# Mutations in a nanobody against ClpS

The target is the bacterial ATP-dependent Clp protease adapter protein ClpS.

Target sequence: MPNDPEEKEGRQGDLATERERKVEKARRYKVVFHNDDYTTMEFVVLVLMKFFHRTETEATHIMLSVHHRGHGVAGVYTKDVAETKVAQVQDFAKEHGMPLRLTAEPE

Starting nanobody, numbered sequentially along the chain: EVQLVESGGRLVRTGGSLRLSCAASGFTLNSAFMGWFRQAPGKEREVVAAIARGRAFTYHADFVKGRFTISRDNAKNTVYLQMNSLKPEDTAVYYCAAIRFISSLEVKFYWGQGTQVTVSS

Backbone model:
């Protein structure tokens, strides 16, 4: 049985609470790659496959978007996962001398 | 027309060494991003090492650092994976891959057939 029955003789607050719960679903965050003049296309493809588990075709499409449109979305995750991936990738890029910048942005 | 042919995979004991070769034909090796991947049974394919076009950039996964080395011989159009201090966890099918940048709008991936490496206790 649902905790908030939909019987019409109930309080209006029960319906508003249920709709507020539906609207308050966990916020999704996109991880966005940003173009720069020094990070190589090969490195972007490597990162997308290694950290975001993208297939060859997906990684290529995203890499080309970064190169030609200035940005590309690597994936969509919960806030904590997105922030963790940004940190991991930026540390990896620093280790390899690439100035690659990622952001975690609300969807 | 484009072909990648791996060789050198075999059964070896823990602590042993192998060198895998990937002979490329149909394109100039220096014009492609080359990589070695592996896939153990029941696991996802994962990148082991990579070497960039015309740049001195190389990558080695943390789980193989200090043990495996990717290299390229442009004269023989061949990529190598030198594998030292082998562990049972290194048991997998190893694949050579090439990423060719055909134009600013077209990139193609090519995979070899794979070569089995088995490391016994």
């Amino acid at each position: 049985m649902p905790n908030d029955p939909e019987e019409k003789e109930g309080r209006q607050g029960d319906l508003a609470t249920e709709r507020e719960r539906k609207v308050e679903k966990a916020r999704r965050y996109k991880v966005v790659f940003h173009n720069d003049d020094y990070t190589t296309m090969e490195f972007v493809v490597l990162v997308l496959m290694k950290f975001f588990h993208r297939t060859e075709t997906e990684a290529t499409h995203i890499m080309l978007s970064v190169h030609h449109r200035g940005h590309g979305v690597a994936g969509v995750y919960t806030k904590d996962v997105a922030e963790t991936k940004v940190a991991q990738v930026q540390d990896f890029a620093k280790e390899h001398g690439m100035p690659l910048r990622l952001t975690a942005e609300p969807e | 027309e484009v072909q990648l042919v791996e060789s050198g995979g075999r059964l070896v004991r823990t602590g042993g060494s192998l060198r895998l070769s990937c002979a490329a034909s149909g394109f100039t090796l220096n014009s492609a991003f080359m990589g070695w991947f592996r896939q153990a049974p029941g696991k996802e394919r994962e990148v082991v090492a990579a070497i960039a076009r015309g740049r001195a950039f190389t990558y080695h996964a943390d789980f193989v650092k200090g043990r495996f080395t990717i290299s390229r011989d442009n004269a023989k159009n061949t990529v190598y994976l030198q594998m030292n201090s082998l562990k049972p966890e290194d048991t997998a099918v190893y694949y050579c891959a090439a990423i060719r940048f055909i134009s600013s709008l077209e990139v193609k991936f090519y995979w070899g057939q794979g070569t089995q490496v088995t490391v016994s206790s």

All structures and effects on binding below are a model's predictions, not measurements.

## CDR3 and CDR2 against the target's helices

Problem 1. What is the likely effect of the nanobody mutation F101L?

Solution. Likely a loss in binding, so the starting design remains the baseline for comparison. F101 in CDR3 rests against target M41 and E42, whereas the leucine variant has no reliable predicted placement. Leucine is also hydrophobic, but may cover less of this helix than the ring does.

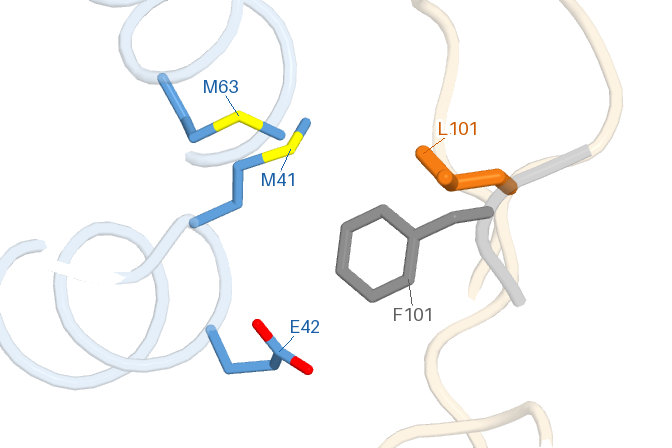
F101L laid onto the earlier pose, with the old side chain gray, the new one orange, and target M41, E42 and M63 blue. Each close-up shows one of several predicted models, with close polar atoms joined by dashes; some don't hold up in repeat predictions, and the text doesn't count them.

Problem 2. Does S104G improve or worsen binding?

Solution. It is predicted to worsen it. S104 in CDR3 makes a backbone hydrogen bond to target H68, and with glycine the docking becomes uncertain. Glycine keeps the backbone atoms, so added loop flexibility may be the cause.

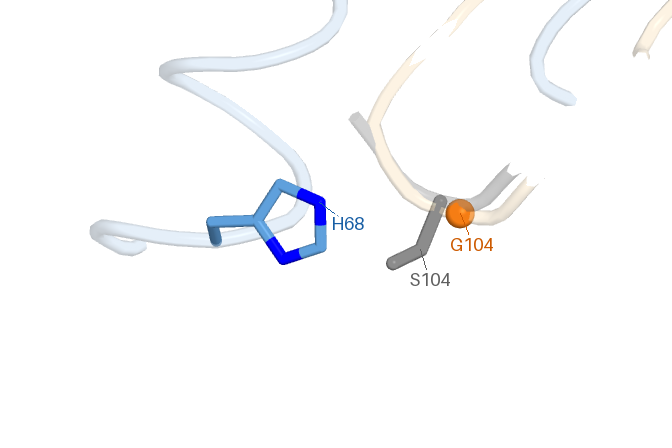
S104G beside target H68.

Problem 3. Does Y59W make the nanobody stick better?

Solution. No, predicted binding is worse. Y59 in CDR2 lies against target L46, K50 and F92 and hydrogen-bonds to K50. The tryptophan variant finds no convincing fit, perhaps because its side chain is bulkier and lacks the hydroxyl.

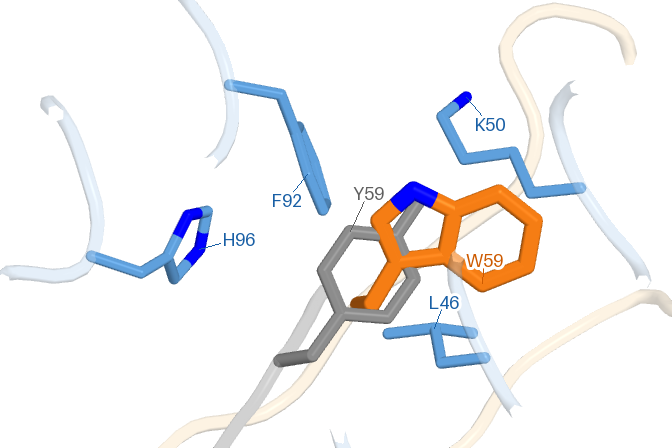
Y59W among target L46, K50, F92 and H96.

Problem 4. Does L105R compromise recognition of the target?

Solution. No, predicted recognition improves, and L105R joins the baseline. Both leucine and arginine touch target H68 from CDR3, while a salt bridge between nanobody K65 and target E95 disappears. These contacts do not explain the gain.

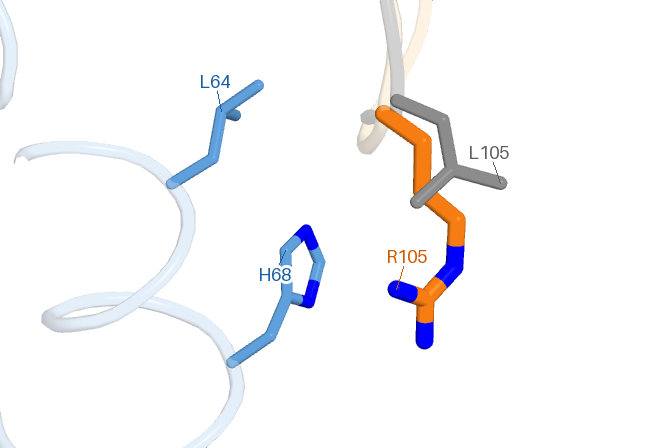
L105R near target L64 and H68.

Problem 5. What is F57I likely to do?

Solution. It likely causes a large loss in binding. F57 in CDR2 meets target E42, F43 and M98, and the model cannot place the isoleucine variant with confidence. Hydrophobicity alone seems insufficient where a flat ring can lie against aromatic and methionine side chains.

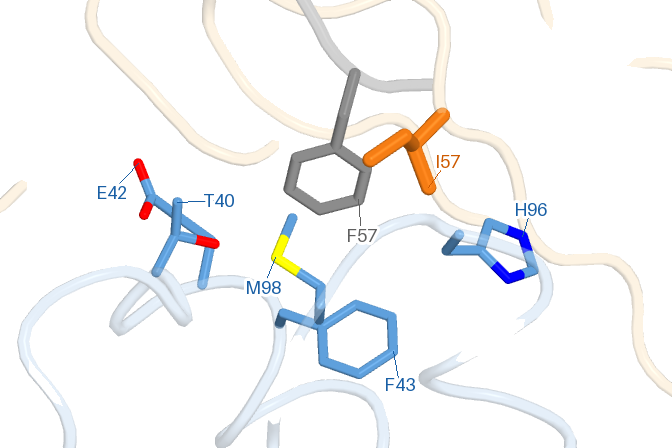
F57I with target E42, F43 and M98.

Problem 6. Is binding better or worse with S104L?

Solution. Much worse, by prediction. Serine's backbone bond to target H68 gives way to an uncertain complex. Since glycine also loses, this part of CDR3 may need a small residue that still restrains the loop.

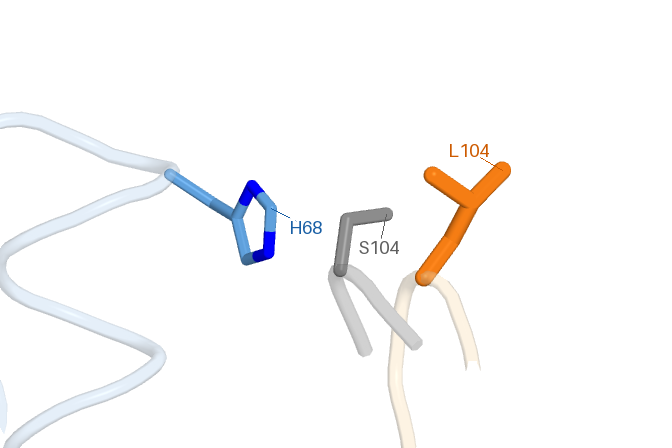
S104L beside target H68.

Problem 7. Does R53G tighten the nanobody's hold?

Solution. No, it is expected to weaken it greatly. R53 in CDR2 holds target E42 through a salt bridge and a backbone hydrogen bond. Glycine yields no dependable docking, plausibly because it removes the positive charge that complements this glutamate.

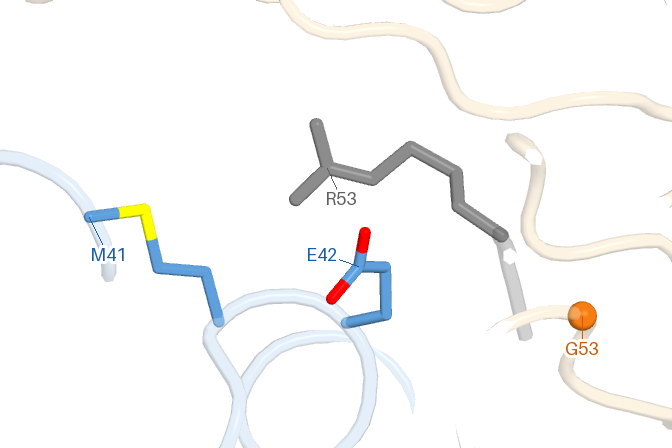
R53G near target M41 and E42.

## Around target E42, V45 and L46

Problem 8. Does I99L impair recognition?

Solution. No, predicted recognition improves greatly, and the baseline now carries I99L with L105R. Before and after, this CDR3 residue sits against target V45, so the contacts alone do not explain the gain. Leucine branches farther from the backbone than isoleucine and may fit the helix more comfortably.

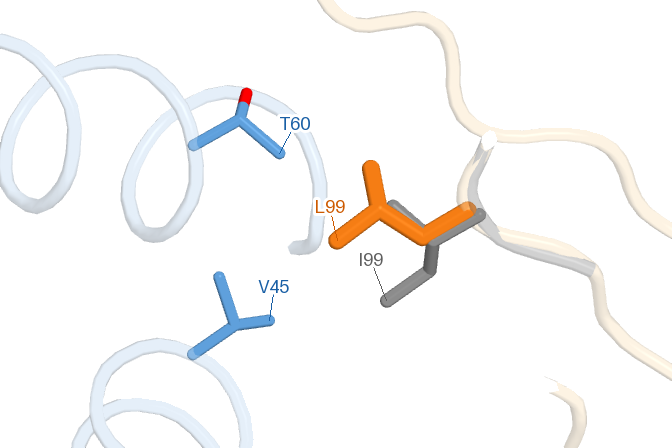
I99L with target V45 and T60.

Problem 9. What effect should Y59K have?

Solution. Likely a large loss in binding. Tyrosine's contacts with target L46, K50 and F92 give way to an unresolved arrangement. Lysine lacks the ring and may be repelled by target K50.

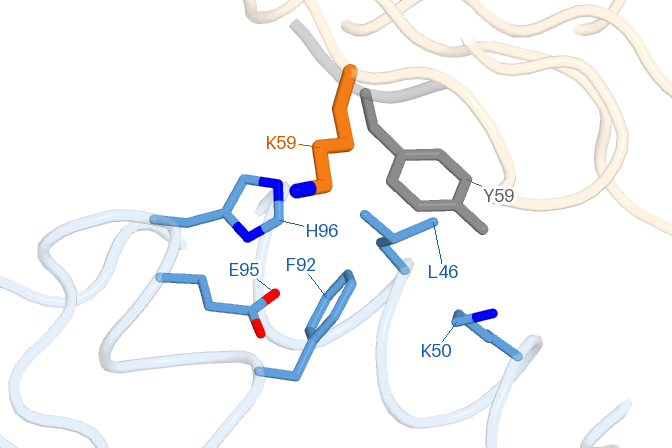
Y59K laid onto the earlier pose, near target L46, K50, F92 and E95.

Problem 10. Does F57G help or hurt binding?

Solution. It is predicted to hurt badly. In this baseline F57 touches target L46 as well as E42, F43 and M98. The glycine variant has no trustworthy placement, and presumably leaves this largely hydrophobic patch uncovered.

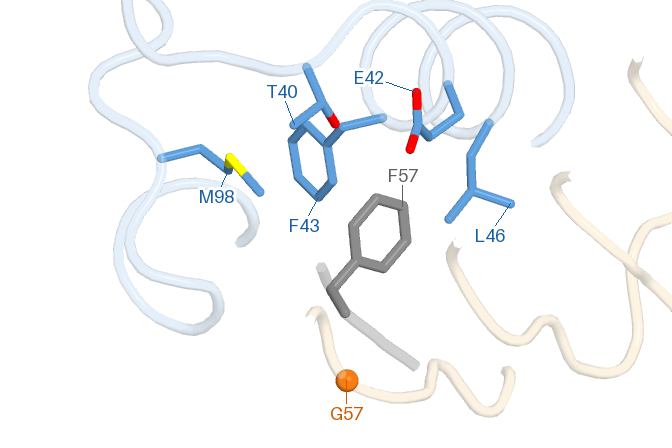
F57G with target E42, F43, L46 and M98.

Problem 11. Does the nanobody stick better with F57S?

Solution. No, computed binding is far worse. The ring's contacts with target E42, F43, L46 and M98 are replaced by no clear binding mode. Small, polar serine probably shares the shortcoming of glycine and isoleucine, which offer no broad aromatic face.

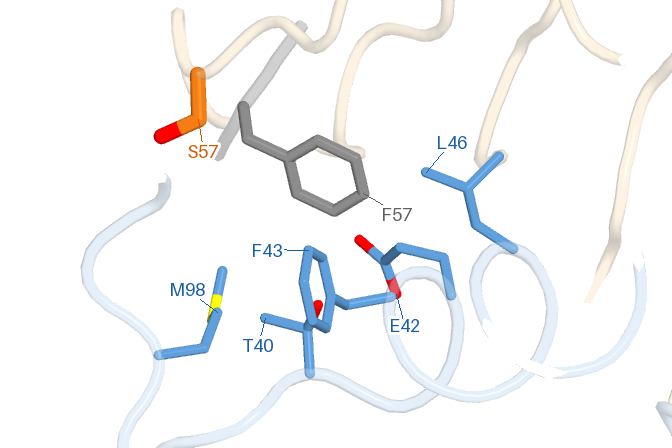
F57S among target E42, F43, L46 and M98.

Problem 12. Does F33N compromise recognition?

Solution. Yes, severely, according to the model. F33 in CDR1 spans target E42 and L46, a helical turn apart. With asparagine the complex is poorly defined, suggesting that a short amide cannot replace the ring's nonpolar surface.

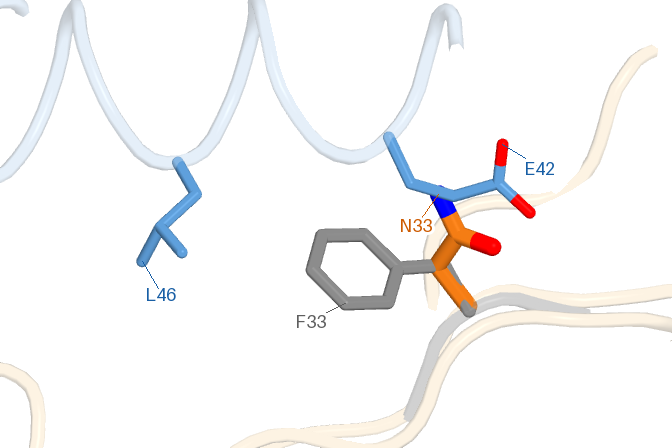
F33N laid onto the earlier pose, beside target E42 and L46.

Problem 13. What is the likely result of Y59E?

Solution. Likely a steep drop in binding. Glutamate could in principle pair with target K50, tyrosine's hydrogen-bond partner, but no reliable complex emerges. Tryptophan and both charges lose, which suggests that target L46 and F92 favor a ring of tyrosine's size.

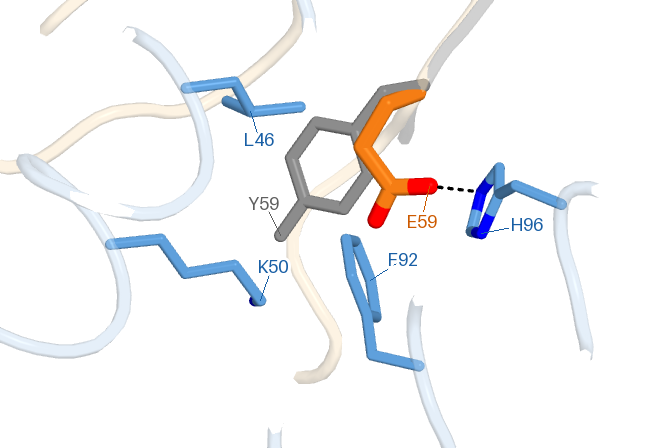
Y59E with target L46, K50, F92 and H96.

Problem 14. Does F33K strengthen or weaken binding?

Solution. It is predicted to weaken it sharply. F33 lies against target E42 and L46, and although lysine might attract the glutamate, this variant cannot be confidently docked. As with asparagine, losing the nonpolar ring is the probable cost.

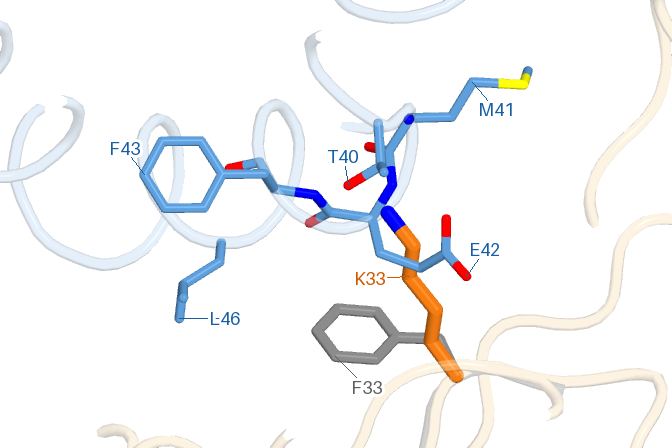
F33K laid onto the earlier pose, near target E42, F43 and L46.

## The surfaces around target E56 and E42

Problem 15. Does F109W give the nanobody a better grip?

Solution. Yes, predicted binding improves, and F109W enters the baseline. F109 in CDR3 touches target M49 and E56. Tryptophan gives up M49, stays against E56, and hydrogen-bonds to the E56 backbone and to target T60. Its ring NH offers polar bonding that phenylalanine lacks.

Other contacts also shift in this step. Nanobody R45 and D62 gain salt bridges to target E56 and K50, respectively, while nanobody V47, R105 and V107 lose their respective contacts with target L46, H68 and M63. The gain may reflect this whole rearrangement.

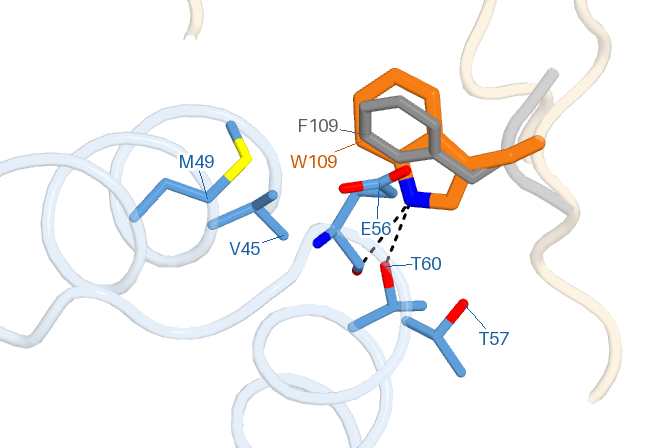
F109W among target M49, E56 and T60.

Problem 16. Does recognition suffer with R53Y?

Solution. Yes, it is expected to suffer greatly. Arginine's salt bridge and backbone bond to target E42 vanish, and tyrosine makes no lasting contact. Nanobody F57 also loses touch with E42, although nanobody F101 reaches target M63. Together with R53G, this suggests that the position needs arginine's charge and that bulk is no substitute.

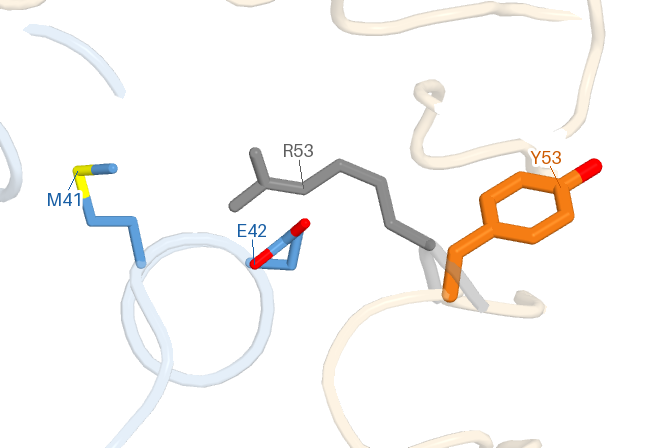
R53Y near target M41 and E42.

Problem 17. How is F57R likely to affect binding?

Solution. A large loss is likely, so the baseline stands. Arginine trades the ring's contacts with target E42, F43 and L46 for a hydrogen bond to the backbone of target H96. Nanobody Y59 leaves target K50, losing its hydrogen bond, and picks up target F43 and H96, while nanobody A52 loses target E42. The new contacts apparently cannot make up for the aromatic packing.

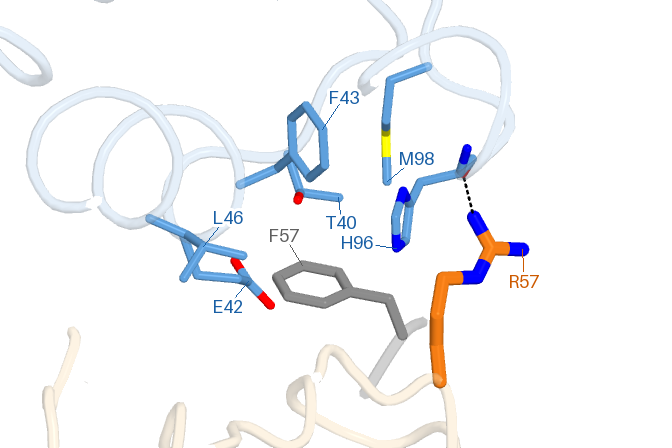
F57R with target E42, F43, L46 and H96.

## The interface as a whole

The best design carries I99L, L105R and F109W, and is predicted to bind far better than the start.

Its sequence: EVQLVESGGRLVRTGGSLRLSCAASGFTLNSAFMGWFRQAPGKEREVVAAIARGRAFTYHADFVKGRFTISRDNAKNTVYLQMNSLKPEDTAVYYCAALRFISSREVKWYWGQGTQVTVSS

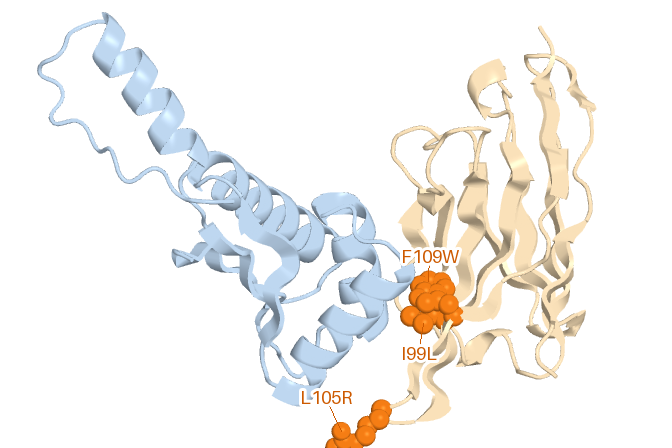
The final complex, with ClpS pale blue, the nanobody pale orange, and the side chains of L99, R105 and W109 as orange spheres.

The predictions favor aromatic cover along the target helix that runs through E42 and L46. On the nanobody, that means phenylalanine at 33, 57 and 101, and tyrosine at 59, which also hydrogen-bonds to target K50. Beside these rings, they favor arginine at 53 to pair with target E42.

Elsewhere in CDR3, they favor leucine at 99 against target V45, serine at 104 beside target H68, and tryptophan at 109 for hydrogen bonds to target E56 and T60. Arginine is preferred to leucine at 105, although it has no target contact in the final model.

The changes to avoid are replacing the rings with small, aliphatic or charged residues, even near an opposite charge, enlarging nanobody Y59 to tryptophan, removing the charge at 53, and putting glycine or leucine at 104.